# Side-chain replacements in a minibinder for a primase C-terminal 2 domain-containing protein

The target is a primase C-terminal 2 domain-containing protein from an Anaerolineales bacterium.

Target sequence: MGKVPVTKRYYEPIPGETHKAWLAFCTYRDMGHSRSLDKAWQKVTGKNGRHARHWARWSSQNHWVSRCQAYDNAVMKEARRIVQKERAEKYADRFGPYLW

Starting binder: SISEEEARQFIEFANRYSAMEERGEDFSSKDLAEGVRATRILTNPRKLAELKASPEGAAAVKRFREAFFGQ

Computed backbone of the complex, before any changes:
Amino acid sequence: MGKVPVTKRYYEPIPGETHKAWLAFCTYRDMGHSRSLDKAWQKVTGKNGRHARHWARWSSQNHWVSRCQAYDNAVMKEARRIVQKERAEKYADRFGPYLW
Amino acid sequence: SISEEEARQFIEFANRYSAMEERGEDFSSKDLAEGVRATRILTNPRKLAELKASPEGAAAVKRFREAFFGQ
Repeated sequence: MGKVPVTKRYYEPIPGETHKAWLAFCTYRDMGHSRSLDKAWQKVTGKNGRHARHWARWSSQNHWVSRCQAYDNAVMKEARRIVQKERAEKYADRFGPYLW
Repeated sequence: SISEEEARQFIEFANRYSAMEERGEDFSSKDLAEGVRATRILTNPRKLAELKASPEGAAAVKRFREAFFGQ
């Protein structure tokens, strides 16, 4: 717990984050490119209009923006790793008899 | 598209959470994971539409929203 910065806890609740705040965060986080408090609130509630005021408080208190930035960086880094691994496996297969 | 297992799990969780909320019960780590899965269905337009196609699924969506988000 003390070894991982709060902003890097994008897959688990942070201290003080209630279960409702956590589920709201996950909704907001998972929207990716189109993130907005209004849209996340609308998707979850099925209502039109502006998000409830406590969603803005949750975002501020629970560092939603910073945690989402870290999440996006981690997702992009993993995507790059998978692509590079697949490329290396293709080259290994193609040149495998000549290298091994 | 939504699987039969996903739909069943959502409906079961919506009902259980509604009861837990009414009683003020604590929300376990397992409940958090189930809640995240449920919210992902709510935010997936195709799965949500498929779930709401049945009266039971539509009622569960309404129940979950009312219990979780005050809707």

All structures and binding changes here come from a prediction model and its score, with nothing measured experimentally.

## Round 1

The binder changes from E to S at position 12, in helix 1, where E12 has no lasting contact with the target. The variant is superior by the score and becomes the running best. S12 also stays clear of the target, so contacts do not explain the gain.

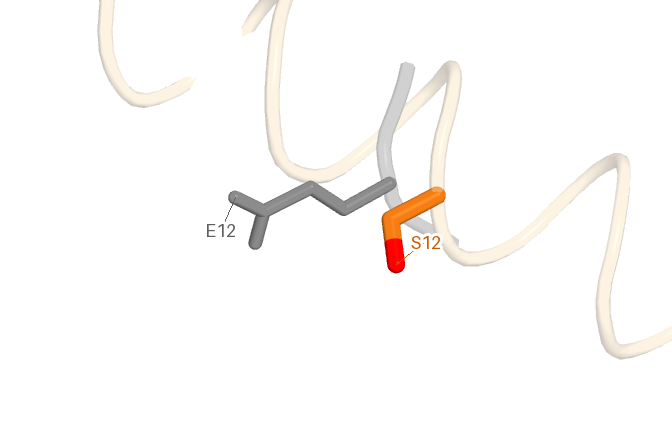
E to S at position 12, with no target residue near enough to draw; close-ups show old side chains in gray, new ones in orange and target residues in blue. In every panel, a dashed line is a polar contact in that particular model; the text follows the consensus of the predictions, so the two can differ.

## Round 2

The replacement is R to A at position 37, a helix 2 site that does not engage the target. Predicted affinity falls sharply, and R37 stays. A37 makes no contact either, and although binder L32 now reaches target P13, the cause of the loss is unclear.

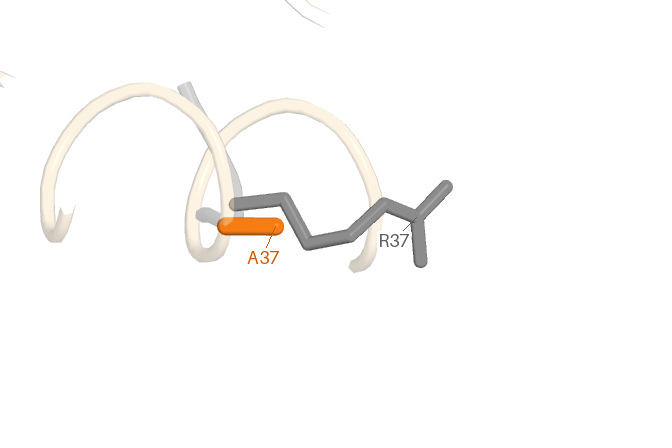
R to A at position 37, with no target residue in drawing range.

## Round 3

In helix 1, the binder goes from E to R at position 21. E21 hydrogen-bonds to target H19 and forms a salt bridge with K20. The variant is far inferior by the score and is dropped. The model cannot place it reliably, perhaps because arginine brings positive charge up against K20.

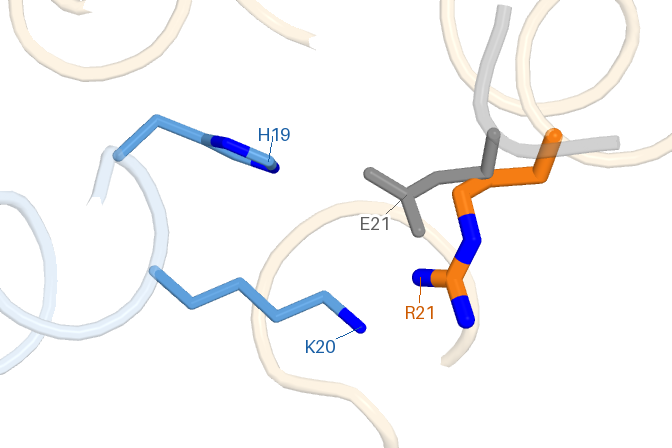
E to R at position 21, overlaid on the earlier pose, with target H19 and K20.

## Round 4

Two replacements come together: I to L at position 2 and F to V at position 68. I2 lies in a loop, out of contact, while F68 in helix 4 rests against target K20 and L23 and has a backbone hydrogen bond to K20.

Predicted affinity rises, and both are carried forward. L2 makes no contact and V68 only grazes K20 and L23, but binder F69 gains target L23 and A24, and binder L32 gains P13. A smaller neighbor may let F69 settle in, though neither replacement is tested alone.

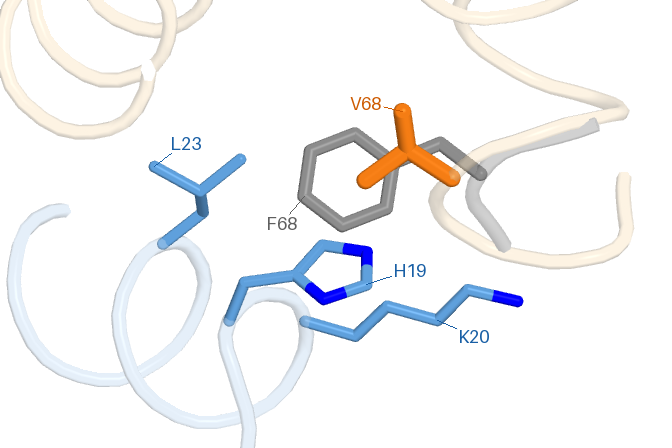
F to V at position 68, with target H19, K20 and L23.

## Round 5

Next is F to I at position 69, in helix 4, where the ring lies against target L23, A24, V44 and W55. The result is a large drop in predicted affinity, so F69 remains. No dependable binding mode emerges. Isoleucine is hydrophobic too, but probably lacks the reach and flat shape to cover this patch.

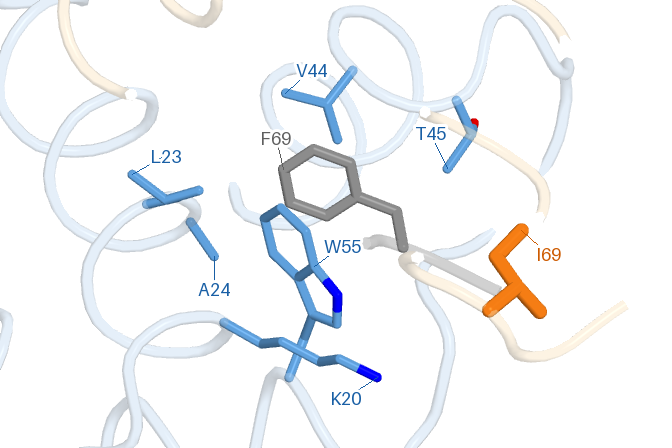
F to I at position 69, overlaid on the earlier pose, with target residues including L23, A24, V44 and W55.

## Round 6

This round combines G to A at position 35, F to Y at position 69 and Q to E at position 71. G35 in helix 2 skims target L23, F69 covers L23, A24, V44 and W55, and the terminal Q71 touches T45.

By the score the combination is inferior, and it is set aside. A35 meets L23, E71 adds a salt bridge to target K47, and binder L42 reaches V44. Y69 contacts V44, T45 and W55 but loses L23 and A24. Its hydroxyl may suit that nonpolar surface poorly, though the effects cannot be separated.

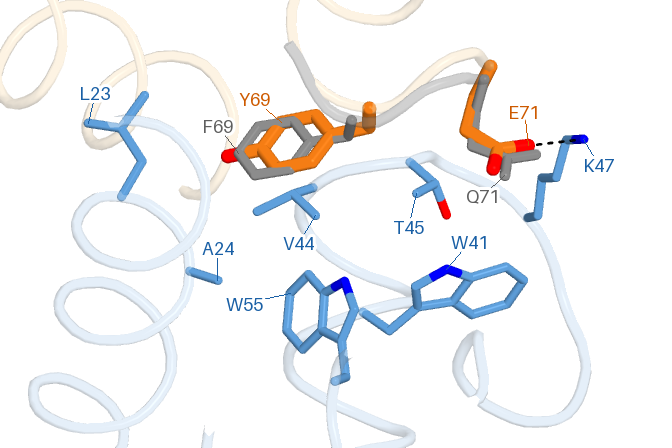
F to Y at position 69 and Q to E at position 71, with target residues including L23, A24, V44, T45, K47 and W55.

## Round 7

The binder takes F to S at position 27 and R to L at position 40. F27, in a loop, leans on target H19. R40, in helix 2, pairs with target D30 while sitting near the like-charged R29.

Predicted affinity falls steeply, and neither is kept. The complex is too uncertain to read contacts from. Losing either the ring against H19 or the charge facing D30 could be responsible.

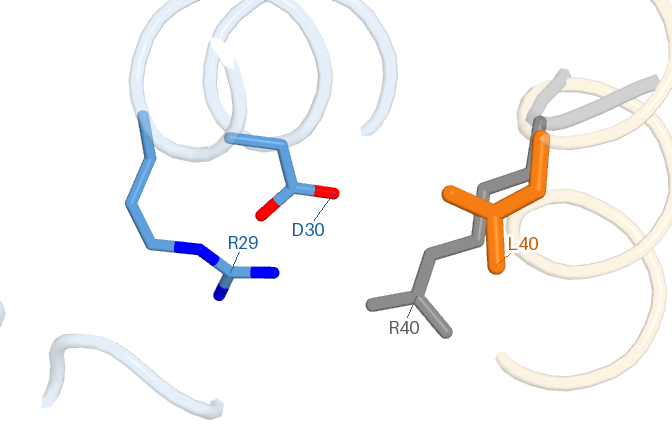
R to L at position 40, overlaid on the earlier pose, with target R29 and D30.

## Round 8

The replacement is V to A at position 36, where the helix 2 valine sits against target W22. The variant is inferior by the score, leaving the running best unchanged. A36 loses W22 and only brushes L23 and C26, which suggests that a methyl group is too small here.

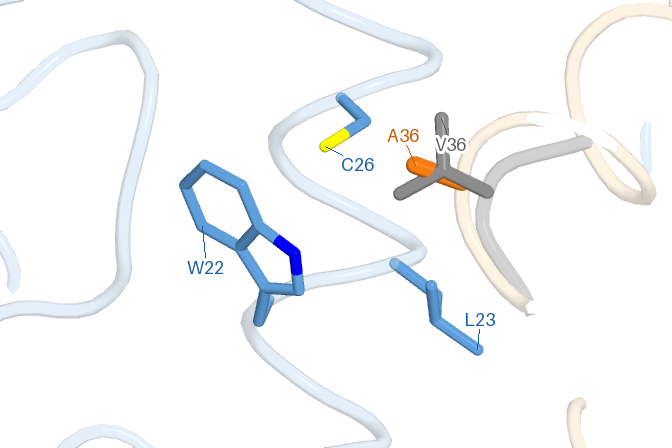
V to A at position 36, with target W22, L23 and C26.

## Round 9

Here T to L at position 39 accompanies V to F at position 68. T39 in helix 2 lightly touches target L23, T27 and V44, as V68 does K20 and L23.

The pair is far inferior by the score and is discarded, with no trustworthy placement on the target. Earlier designs accommodated F68, so crowding by L39 is a plausible cause, but it is not isolated.

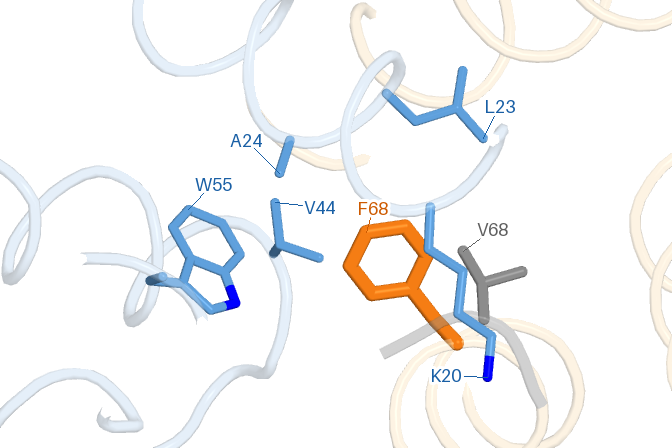
V to F at position 68, with target K20, L23, A24, V44 and W55.

## Round 10

Helix 2 receives L to A at position 32, G to D at position 35 and V to Y at position 36. L32 contacts target P13, H19 and W22, G35 skims L23, and V36 touches W22.

Predicted affinity drops heavily, and the running best stands. The model finds no convincing arrangement. A32 gives up hydrophobic bulk and D35 would put a charge beside L23, so either might contribute.

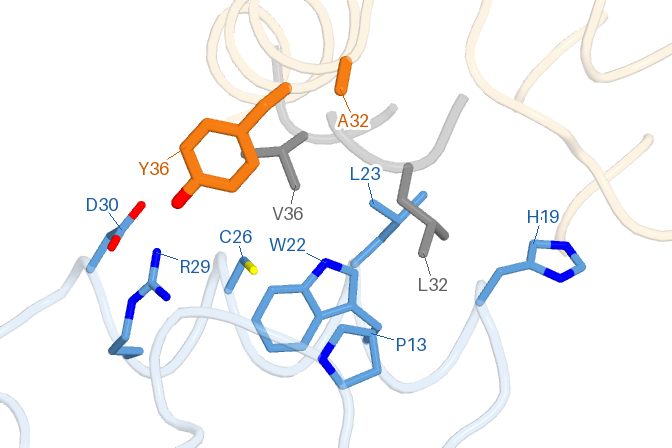
L to A at position 32 and V to Y at position 36, overlaid on the earlier pose, with target residues including P13, H19, W22, C26 and D30.

## Round 11

The replacements are V to Y at position 36, R to Q at position 65 and A to D at position 67. V36 touches target W22. In helix 4, R65 lies along target V44 and T45 and hydrogen-bonds to their backbone, while A67 has a backbone hydrogen bond to K20.

This variant is superior by the score and becomes the running best. Y36 rests on target C26 and hydrogen-bonds to D30, Q65 retains both interactions with T45, and D67 just grazes K20. Binder L42 and T43 gain V44, and R40 is no longer close to R29, while L32 loses W22 and F69 loses W55.

Tyrosine's reach to D30 may help, although the credit belongs to the set. Its acceptance here also suggests that the loss in round 10 involved position 32 or 35.

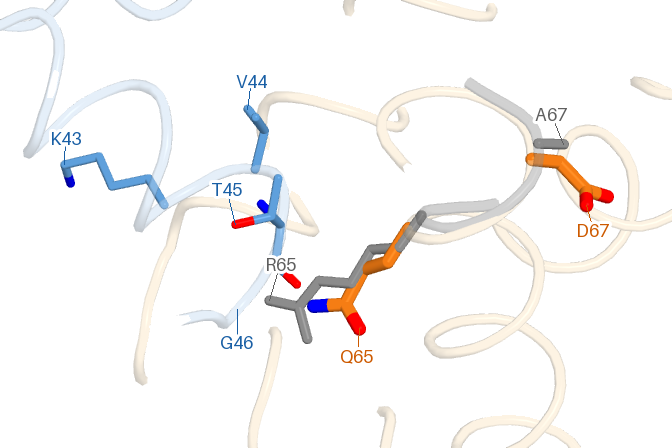
R to Q at position 65 and A to D at position 67, with target K43, V44, T45 and G46.

## Round 12

F to S at position 27 is paired with F to Q at position 69. The first ring touches target H19, and the second L23, A24 and V44. Predicted affinity falls a long way, and both phenylalanines stay. The binder's position becomes uncertain, probably because polar side chains cannot reproduce the rings' packing, though their shares of the loss are unknown.

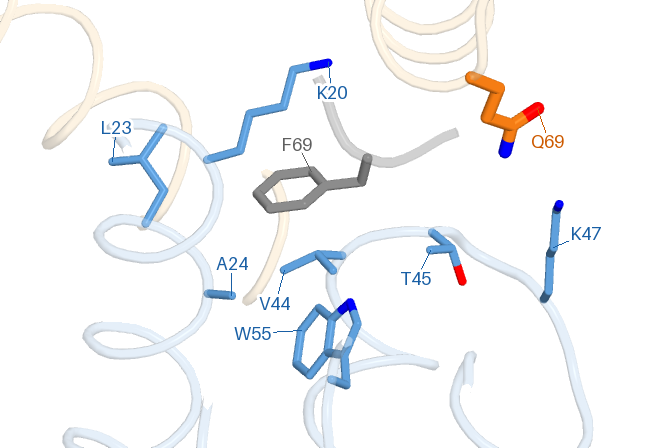
F to Q at position 69, overlaid on the earlier pose, with target residues including L23, A24 and V44.

## Round 13

The binder changes from E to T at position 21, the partner of target K20 in a salt bridge. Predicted affinity is essentially unchanged, and E21 is retained. T21 makes no persistent contact, so the bridge appears dispensable. The loss in round 3 more likely reflects arginine's charge or size.

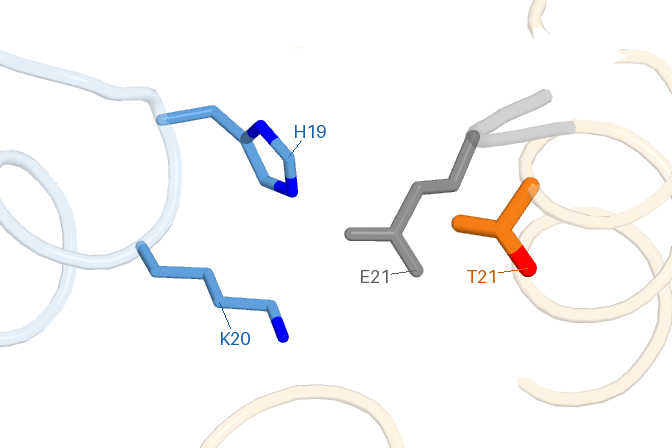
E to T at position 21, with target H19 and K20.

## Round 14

Helix 2 takes L to E at position 42 and T to I at position 43. Both original residues touch target V44, and T43 also meets K43. The score rates this variant far inferior, and it is dropped. No reliable complex is predicted. Charge beside the nonpolar V44 may be costly, as may the extra bulk of I43.

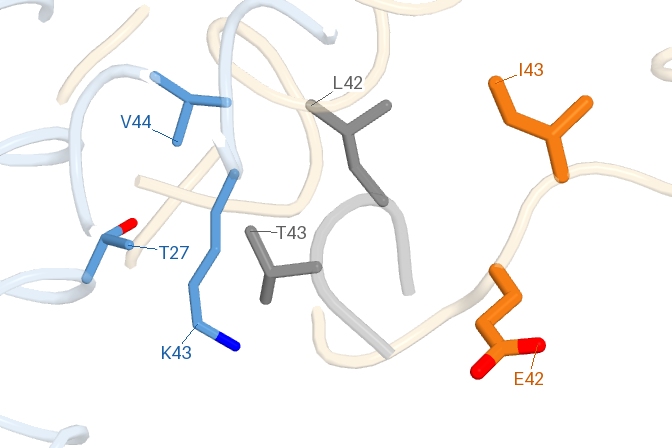
L to E at position 42 and T to I at position 43, overlaid on the earlier pose, with target T27, K43 and V44.

## Round 15

This round joins E to M at position 21 with L to K at position 42. E21 pairs with target K20, and L42 sits against V44. Predicted affinity falls sharply, so neither carries forward, and the binding mode is unresolved. Since threonine is tolerated at 21, a charge at 42 is again the likelier problem, though M21 is not cleared.

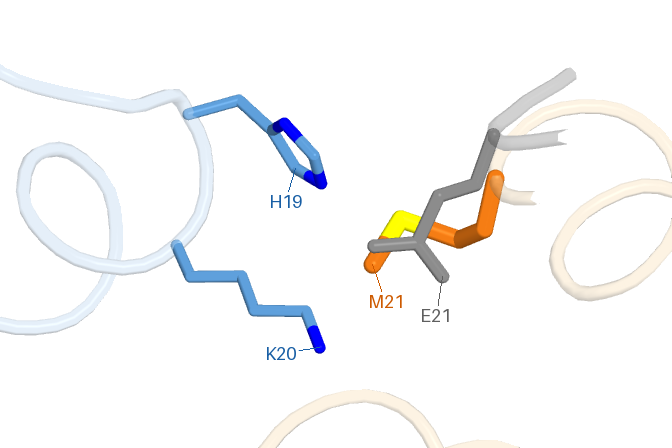
E to M at position 21, overlaid on the earlier pose, with target H19 and K20.

## Round 16

The replacement is Q to L at position 65, where glutamine touches target T45 and hydrogen-bonds to its backbone. The variant is far inferior by the score, and Q65 stays. The model no longer docks the binder with confidence. Unlike arginine and glutamine, leucine has no side-chain hydrogen-bond donor, which probably accounts for the loss.

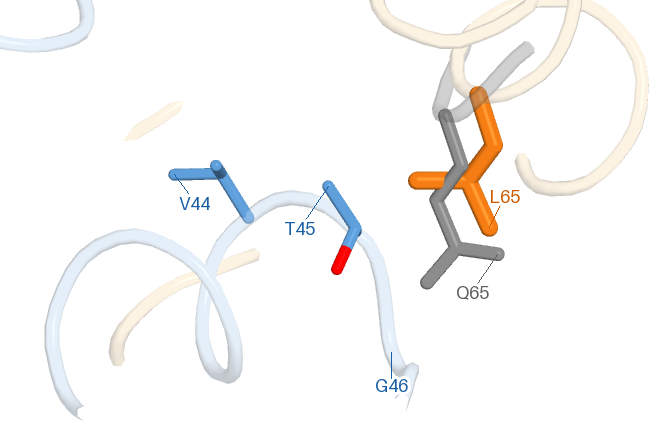
Q to L at position 65, overlaid on the earlier pose, with target V44, T45 and G46.

## Round 17

The binder goes from R to K at position 40, which forms a salt bridge with target D30. Predicted affinity holds about level, and the running best keeps R40. K40 makes the same bridge, suggesting that either positive side chain serves.

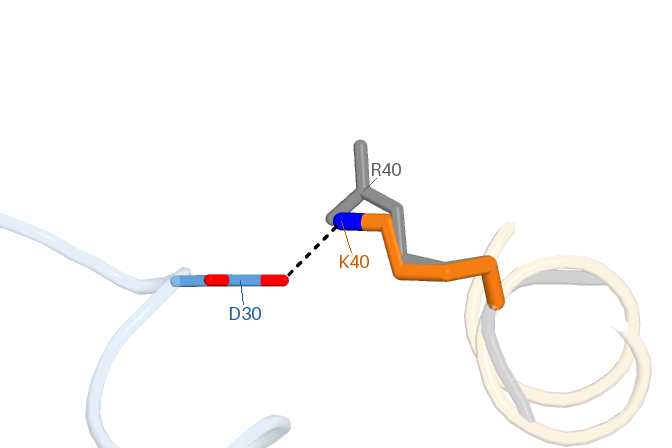
R to K at position 40, with target D30.

## What the predictions favor

The best design is that of round 11, which includes the replacements from rounds 1 and 4. It is far superior to the start by the score, and its interface is predicted with confidence.

Final binder: SLSEEEARQFISFANRYSAMEERGEDFSSKDLAEGYRATRILTNPRKLAELKASPEGAAAVKRFQEDVFGQ

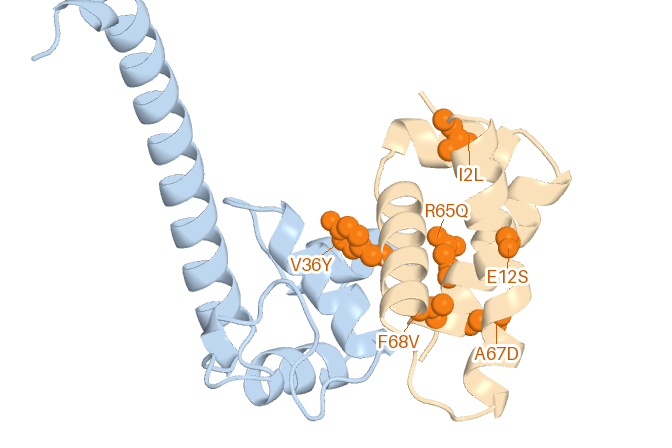
The final complex, with the target in pale blue, the binder in pale orange and side chains that differ from the start as orange spheres.

The predictions favor phenylalanine at binder position 69, covering target L23, A24 and V44. Around target H19, the design keeps Y17, which hydrogen-bonds to it, along with F27 and L32, which also reaches P13. Binder L42 and T43 lie against target V44. Support for these five is weaker, since Y17 is never varied and the others change only in combination.

On the polar side, the predictions favor a side chain at binder position 65 that can hydrogen-bond to the backbone of target T45, and arginine or lysine at 40 facing target D30. Position 36 appears to need more than alanine, and tyrosine there spans target C26 and D30. Position 21 accepts glutamate or threonine.

The clearest replacements to avoid are arginine at 21, alanine at 36, leucine at 65, isoleucine at 69 and, for reasons the contacts do not reveal, alanine at 37. Combined replacements also caution against charge at 35 or 42, serine at 27 and extra bulk at 39.